# Nanobody variants against a MarR family regulator

The target is a DNA-binding MarR family transcriptional regulator from Kribbella.

Target sequence: MYMAGDNKPIGWWIKEVDRLLELSFEQVLAADGVNRRQWQALNAARGGEPIEVALAPFLAADPAGLAAVTEPLTARGWLDDATRLTPAGATALAALTEKVQAERRRITNGIVDSEYLQTIDVLRRMAVNLGYQPTNGSAV

Starting nanobody sequence: EVQLVESGGGLVQPGRSLTLSCAASGFTVVYPNMGWYRQAPGKQRELVAAIYGGTTYYADSVKGRFTISRDNAKNSIYLQMNSLRPEDTALYYCAATDTFFYEYYWGQGTQVTVSS

Backbone model:
């Protein structure tokens, strides 16, 4: 097969999109002085999940790592002393969520919902062919 | 403002049916992962049914009785609950997630009570 110009194979596009998504997401959060783990902590608190439980896979073997994530959020007044979301934290998280939503809309500009969903389905089916096992049907 | 709003709960007799609805608003993209959880008093929240991409999942306790469905045009999911039992009594929550972006959204829940 003869390829010219920007005819990258699917594996190249998968890697490039993944890289650019990660970069875009980190830049959106950084504009408000929030890092990835802090964002994750705020989302866990919104859902009523203990932050320690939600972050455990990412903070293994470093108990001081949890404090490094939650103490700045408490200092901002977004978490209380029990690391639960405060009304100010809920307001701040809602504003951050709007920014994340806006970035997701920019990423899919010119891509209709049916194309987006079809792309996800194709990638999922490829993953299944490659040995992806649904880890459990209990998680959403 | 992003929201999930459940409806359709109520008090019903054992053996009867209910349909729960969850409307998502304020979301700027469609979320491929949506589902229903329930929490009975004094128990942990448990997954009841979910749609993940093109796949559906059901807890063993509800298989054959409950059916989840999705209407992407209305950005909504539904739970058809047939042959209800007293042990199905719980607060039922809708959830939408995107784990890549660490996004977890929950509704406030709708009460289902099954008693004679």
């Amino acid at each position: 097969m003869y390829m010219a110009g920007d005819n990258k194979p699917i594996g190249w596009w998968i890697k490039e999109v993944d890289r650019l998504l990660e970069l875009s997401f980190e830049q959106v959060l950084a504009a408000d002085g929030v890092n990835r783990r802090q964002w994750q902590a705020l989302n866990a608190a919104r859902g009523g999940e203990p932050i320690e439980v939600a972050l455990a896979p990412f903070l293994a073997a470093d108990p001081a790592g949890l404090a490094a994530v939650t103490e700045p959020l408490t200092a901002r007044g977004w978490l209380d002393d029990a690391t639960r979301l405060t009304p100010a934290g809920a307001t701040a998280l809602a504003a951050l969520t709007e920014k994340v939503q806006a970035e997701r809309r920019r990423i899919t500009n010119g891509i209709v919902d049916s194309e987006y969903l079809q792309t996800i389905d194709v990638l999922r089916r490829m993953a299944v062919n490659l040995g992806y096992q649904p880890t459990n049907g209990s998680a959403v | 403002e992003v929201q999930l709003v459940e409806s359709g709960g109520g008090l019903v007799q054992p053996g009867r049916s209910l349909t729960l609805s969850c409307a998502a608003s304020g979301f700027t993209v469609v979320y491929p992962n949506m589902g229903w959880y329930r929490q009975a008093p004094g128990k942990q929240r448990e997954l009841v049914a979910a749609i993940y991409g093109g796949t559906t999942y059901y807890a063993d306790s509800v298989k054959g009785r409950f059916t989840i469905s999705r209407d992407n045009a209305k950005n909504s999911i539904y739970l058809q609950m047939n042959s209800l039992r007293p042990e199905d009594t719980a607060l039922y929550y809708c959830a939408a997630t995107d784990t890549f972006f660490y996004e977890y959204y929950w509704g406030q829940g709708t009460q289902v009570t099954v008693s004679s």

Every structure and every effect on binding described here is a computed prediction, not a measurement.

## F101L

Would F101L, in CDR3, leave the nanobody binding the target any differently from the starting design?

Prediction: Yes, more strongly. The binder's F101 rests against target L21, F25 and R104, while its backbone hydrogen-bonds to target W39. Leucine keeps the F25 contact and the backbone bond. Elsewhere, binder V29 reaches target T108, and binder Y31 and the F100 backbone gain hydrogen bonds to target R104 and R36, respectively. Binder Y102 leaves target R36 and W39. A smaller hydrophobic side chain may let the loops settle better. This variant becomes the working design.

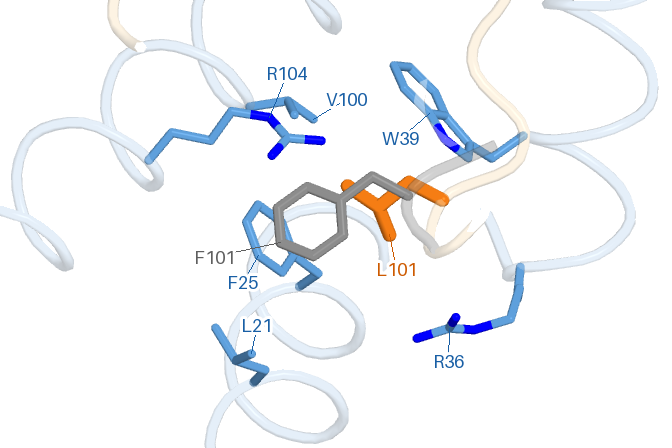
F101L, with the old side chain in gray, the new one in orange, and target residues including L21, F25, W39 and R104 in blue. Here and below, any dashes link polar atoms that lie close in one sampled model; only those that persist from model to model count as bonds in the text.

## P32S

True or false: P32S, in CDR1, would cost the binder some of its binding.

Prediction: True, much binding is lost. Binder P32 lies against target I120, whereas serine finds no lasting partner. Binder Y31 and Y52 pick up contacts, but V2 loses its packing on target Q101, and binder T28 loses hydrogen bonding there. Serine may be too small and polar to replace the proline ring.

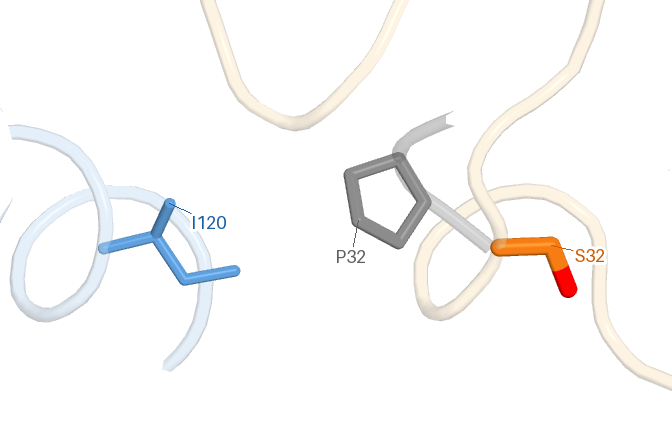
The binder's P32S swap beside target I120.

## V29L

With V29L in CDR1, is binding to the target tightened or loosened?

Prediction: Greatly loosened, by the look of it. Binder V29 sits against target R104 and T108. With leucine, the nanobody cannot be placed reliably, so there are no new contacts to read. Both side chains are hydrophobic, which suggests that valine's compact shape matters.

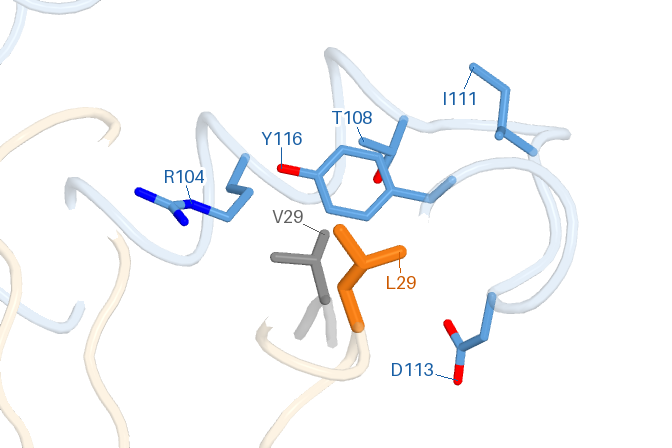
V29L near target R104, T108, I111, D113 and Y116.

## L101D

Would L101D, in CDR3, make the nanobody bind any differently from the working design?

Prediction: Yes, far more weakly. Binder L101 covers target F25 and bonds through its backbone to target W39. The aspartate variant has no dependable binding position, plausibly because burying a negative charge beside an aromatic ring is costly.

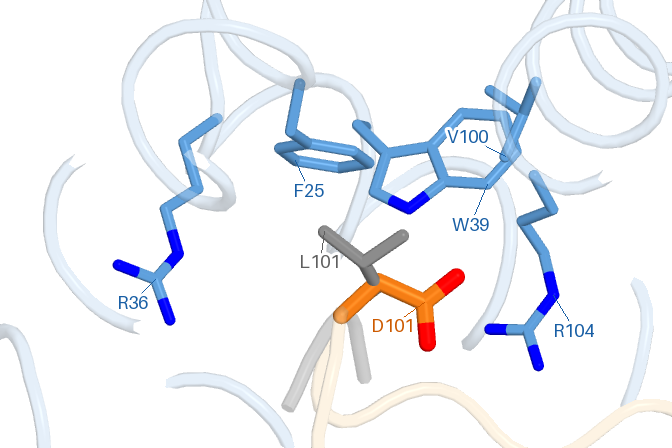
L101D with target F25, R36, W39, V100 and R104.

## T28D

True or false: T28D, in CDR1, would weaken the binder's hold on the target.

Prediction: True, and by a wide margin. Binder T28 touches target Q101 and hydrogen-bonds to it through side chain and backbone. With aspartate, the arrangement of the complex is uncertain. Aspartate lacks threonine's methyl group and donor hydroxyl, so it probably cannot fit in the same way.

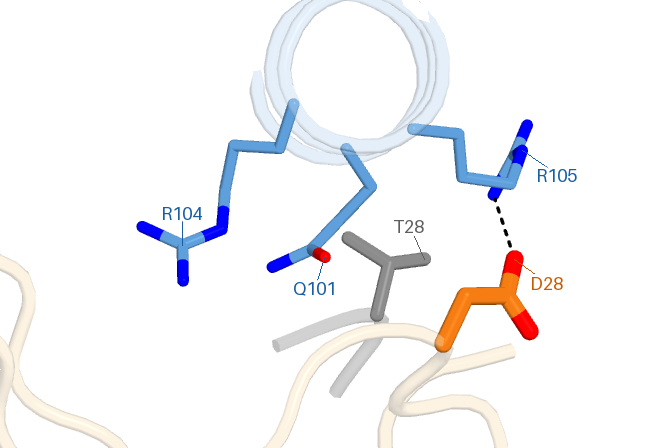
T28D beside target Q101, R104 and R105.

## F27W, F100I and Y105N

With F27W in CDR1 and F100I and Y105N in CDR3, is binding tightened or loosened?

Prediction: Much loosened, it appears. In the working design, binder F27 only grazes target Q101. Binder F100 lies on target L21 and E22, with a backbone bond to R36, and binder Y105 leans on target R46 and T97. The variant yields no trustworthy complex. Removing aromatic surface from CDR3 is a plausible cause, but no swap can be blamed individually.

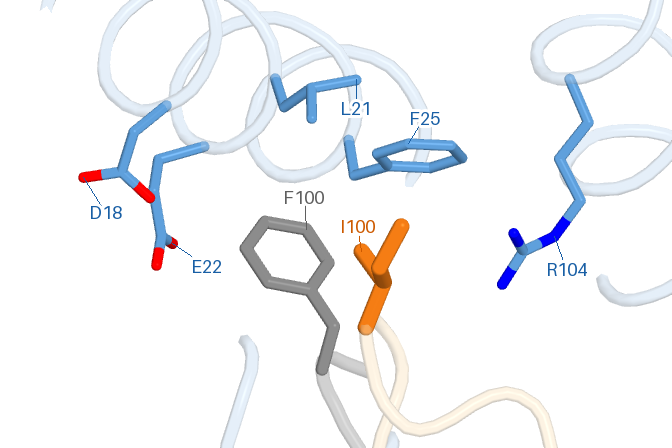
F100I near target L21, E22 and F25, with the variant laid onto the earlier design's pose.

## P32Y

Would P32Y, in CDR1, change binding relative to the working design?

Prediction: Yes, it binds more strongly. Tyrosine gives up proline's contact with target I120, but hydrogen-bonds to target Q101 and R104 and lies along R104. Binder Y31 gains packing on target T108 and Y116, and the binder's E1 backbone bonds to target E98, although binder T28 loses its hydrogen bonds to Q101. Unlike serine, tyrosine offers a broad ring and a far-reaching hydroxyl, which may explain their different results. P32Y joins F101L in the working design.

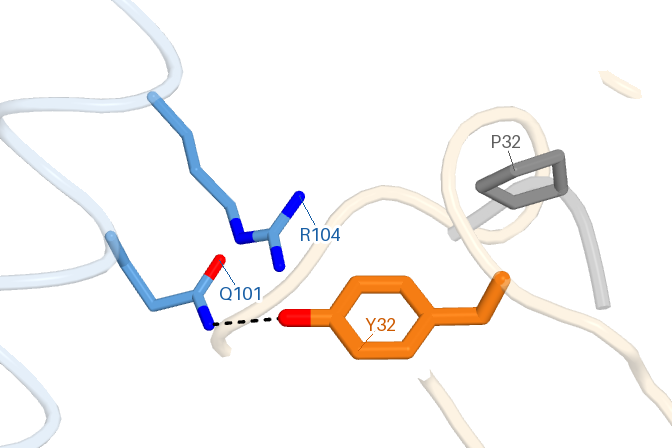
P32Y with target Q101 and R104, the old binder laid onto the new pose.

## V30G, Y52R and L101Y

True or false: V30G in CDR1, Y52R in CDR2 and L101Y in CDR3 would together cost some binding.

Prediction: True, a great deal is lost. Beforehand, binder V30 nestles against target D113, Y116 and L117, binder Y52 brushes target Y116 and I120, and binder L101 covers target F25. Afterward, no placement is convincing. Glycine removes packing surface, arginine adds charge and tyrosine adds bulk with a polar tip. Any of these could contribute.

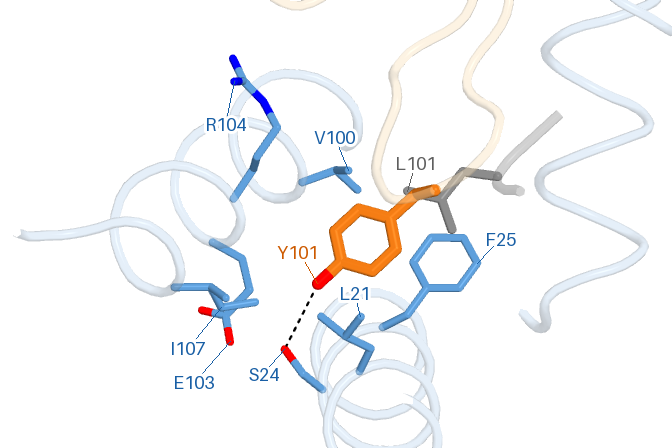
L101Y among target residues including L21, F25, V100 and R104.

## Y52A, T97M and Y102F

With Y52A in CDR2 and T97M and Y102F in CDR3, is binding tightened or loosened?

Prediction: Tightened, by the look of it. Binder Y52 only skims target Y116 and I120, as binder T97 does target V140, and neither replacement makes a persistent contact. Binder F102 keeps tyrosine's packing on target Q40 and F58 and adds R36 and R37. Binder T55 also meets target R124, while some contacts lapse, including binder V30 with target Y116.

Without its hydroxyl, the ring at 102 may lie more easily along the arginines' hydrocarbon stems, though its share of the predicted gain is not isolated. All three swaps enter the working design.

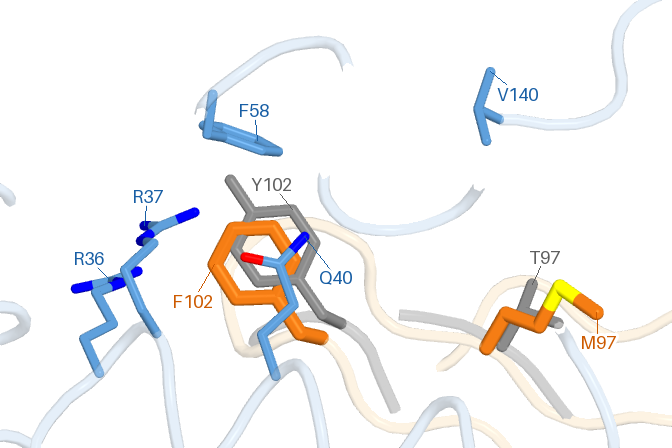
Y102F and T97M with target R36, R37, Q40, F58 and V140.

## Y31L, Y57T and D98E

Would Y31L in CDR1, Y57T in CDR2 and D98E in CDR3 leave binding any different from the working design's?

Prediction: Yes, much weaker. The nanobody shifts on the target. Binder position 31 trades target T108 for D113 and L117 while keeping Y116, and binder position 57 lets go of target N136 and G137. Binder D98's salt bridge to target R104 gives way to glutamate packing on target V100, and binder Y32 also loses its hydrogen bond to R104. New contacts form elsewhere, but the disruption around R104 may outweigh them. The swaps' separate effects are unknown.

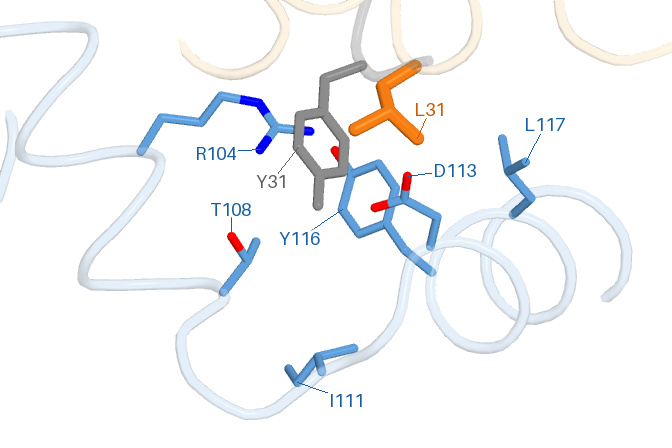
Y31L near target residues including T108, D113, Y116 and L117.

## Y32R

True or false: Y32R, in CDR1, would cost the binder some of its grip.

Prediction: True, the loss is large. Binder Y32 hydrogen-bonds to target Q101 and R104 and rests on R104. The arginine variant has no well-defined place on the target. It removes the ring and would bring a positive charge close to R104, so lost packing and repulsion are both plausible causes.

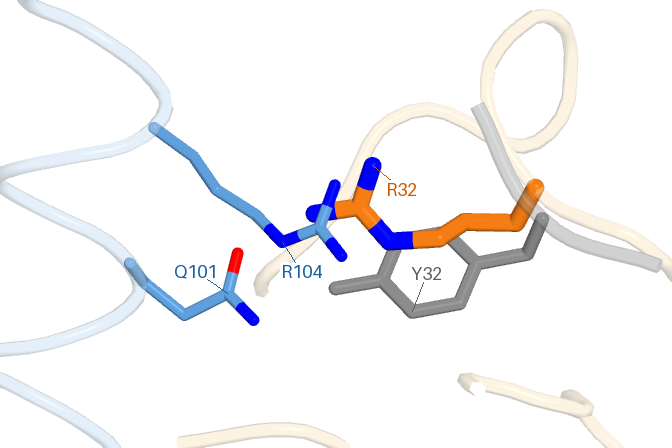
Y32R beside target Q101 and R104, with the variant laid onto the earlier design's pose.

## F100L, L101G and F102N

With F100L, L101G and F102N in CDR3, is binding tightened or loosened?

Prediction: Sharply loosened, it seems. These consecutive binder residues cover a target surface made of L21, E22, F25, R36, R37, Q40 and F58. Once they are swapped, no reliable complex emerges. The combination probably strips away too much hydrophobic bulk, and glycine may also unsettle the backbone that bonds to target R36 and W39.

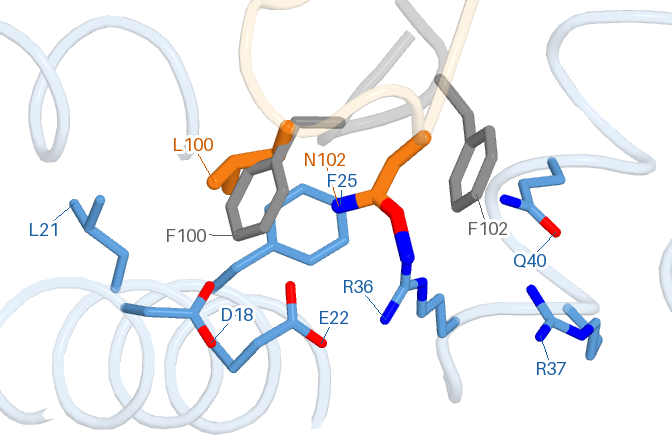
F102N and F100L with target residues including L21, E22, R36, R37 and Q40.

## V30H

Would V30H, in CDR1, have the nanobody binding any differently from the working design?

Prediction: Yes, far more weakly. Binder V30 fits against target D113 and L117, while the histidine variant's position is too uncertain to assign contacts. A larger, more polar ring may fit poorly beside L117, even with an acidic partner nearby.

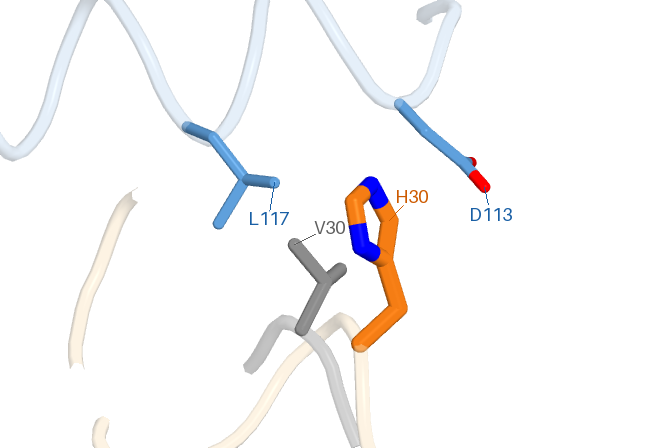
V30H next to target D113 and L117.

## E103Q

True or false: the binder swap E103Q, in CDR3, would cost some binding.

Prediction: True, binding falls steeply. Binder E103 hydrogen-bonds to target Q101 and forms a salt bridge with target R104. With glutamine, the nanobody has no clear docking position. Glutamine is about the same size and can still hydrogen-bond, so the missing negative charge is the likely cause.

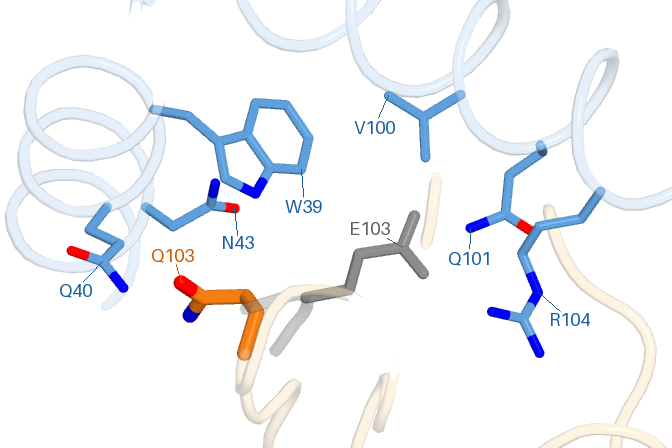
The binder's E103Q swap among target residues including W39, Q101 and R104.

## L101T

With L101T in CDR3, is the hold on the target tightened or loosened?

Prediction: Loosened a great deal, by the look of it. Binder L101 contacts target F25, but the threonine variant gives no credible arrangement to compare. Threonine is shorter, polar and branched near the backbone. Taken with the phenylalanine and aspartate results, this suggests a preference for a medium-sized hydrophobic side chain.

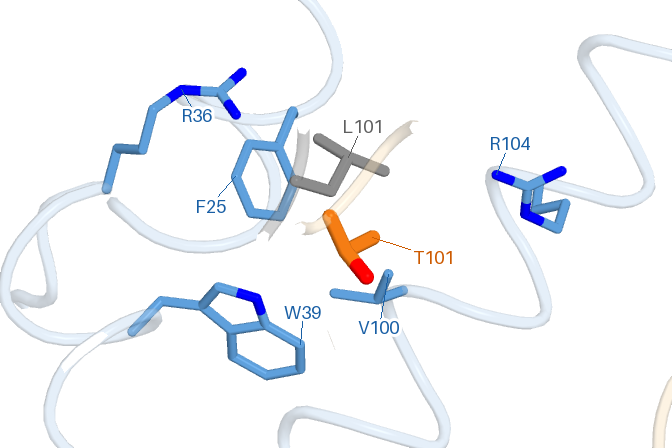
L101T with target F25, R36, W39, V100 and R104.

## G26R, F102I and Y104H

Would G26R in CDR1, with F102I and Y104H in CDR3, alter binding compared with the working design?

Prediction: Yes, it is far weaker. Binder G26 scarcely reaches target Q101, binder F102 spans target R36, R37, Q40 and F58, and binder Y104 rests on target N43. Where the variant sits is unresolved. Reduced CDR3 packing or the loss of glycine's flexibility could be responsible, but the contacts cannot tell these apart.

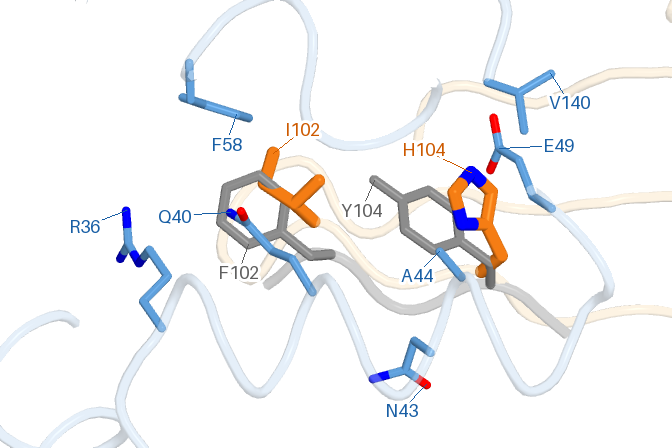
F102I and Y104H near target residues including R36, Q40, N43 and F58.

## P32Y, Y52A, T97M, F101L and Y102F together

The working design carrying these five swaps ranks best overall. It is predicted to bind far better than the starting nanobody, and its interface is modelled with confidence.

Final sequence: EVQLVESGGGLVQPGRSLTLSCAASGFTVVYYNMGWYRQAPGKQRELVAAIAGGTTYYADSVKGRFTISRDNAKNSIYLQMNSLRPEDTALYYCAAMDTFLFEYYWGQGTQVTVSS

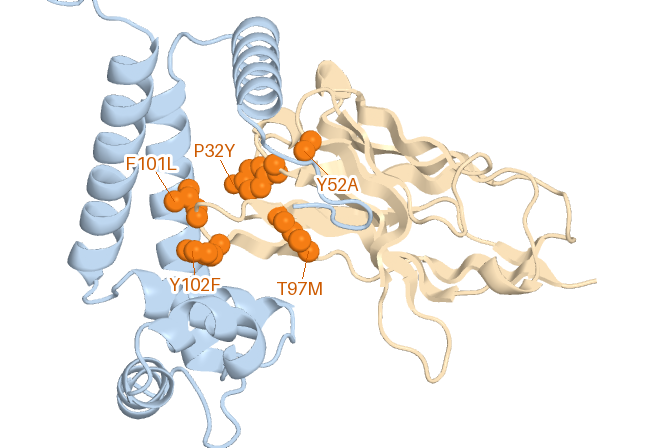
The whole final complex, with the target pale blue, the binder pale orange and the side chains that differ from the start as orange spheres.

## What this target wants from a binder

Around target Q101 and R104, the predictions favor negative charge and hydrogen bonding. Binder D98 and E103 form salt bridges with R104, binder Y32 bonds to both target residues, and binder E103 and Y105 bond to Q101. Neutralizing binder position 103, or placing serine or arginine at 32, is strongly disfavored.

In CDR3, the predictions favor a hydrophobic run of F100, L101 and F102. These meet target L21 and E22, then F25, then R36, R37, Q40 and F58, while the loop's backbone bonds to target R36 and W39. The evidence is clearest at binder position 101, where leucine outranks phenylalanine and far outranks aspartate or threonine. Support for the rings at 100 and 102, and for binder Y31, Y57, D98, Y104 and Y105, rests only on contacts and combined swaps.

In CDR1, the predictions favor compact valines at binder positions 29 and 30, the latter against target D113 and L117. They argue against leucine at 29, histidine at 30 and aspartate at 28, although positions 28 and 29 are tested only with proline still at 32.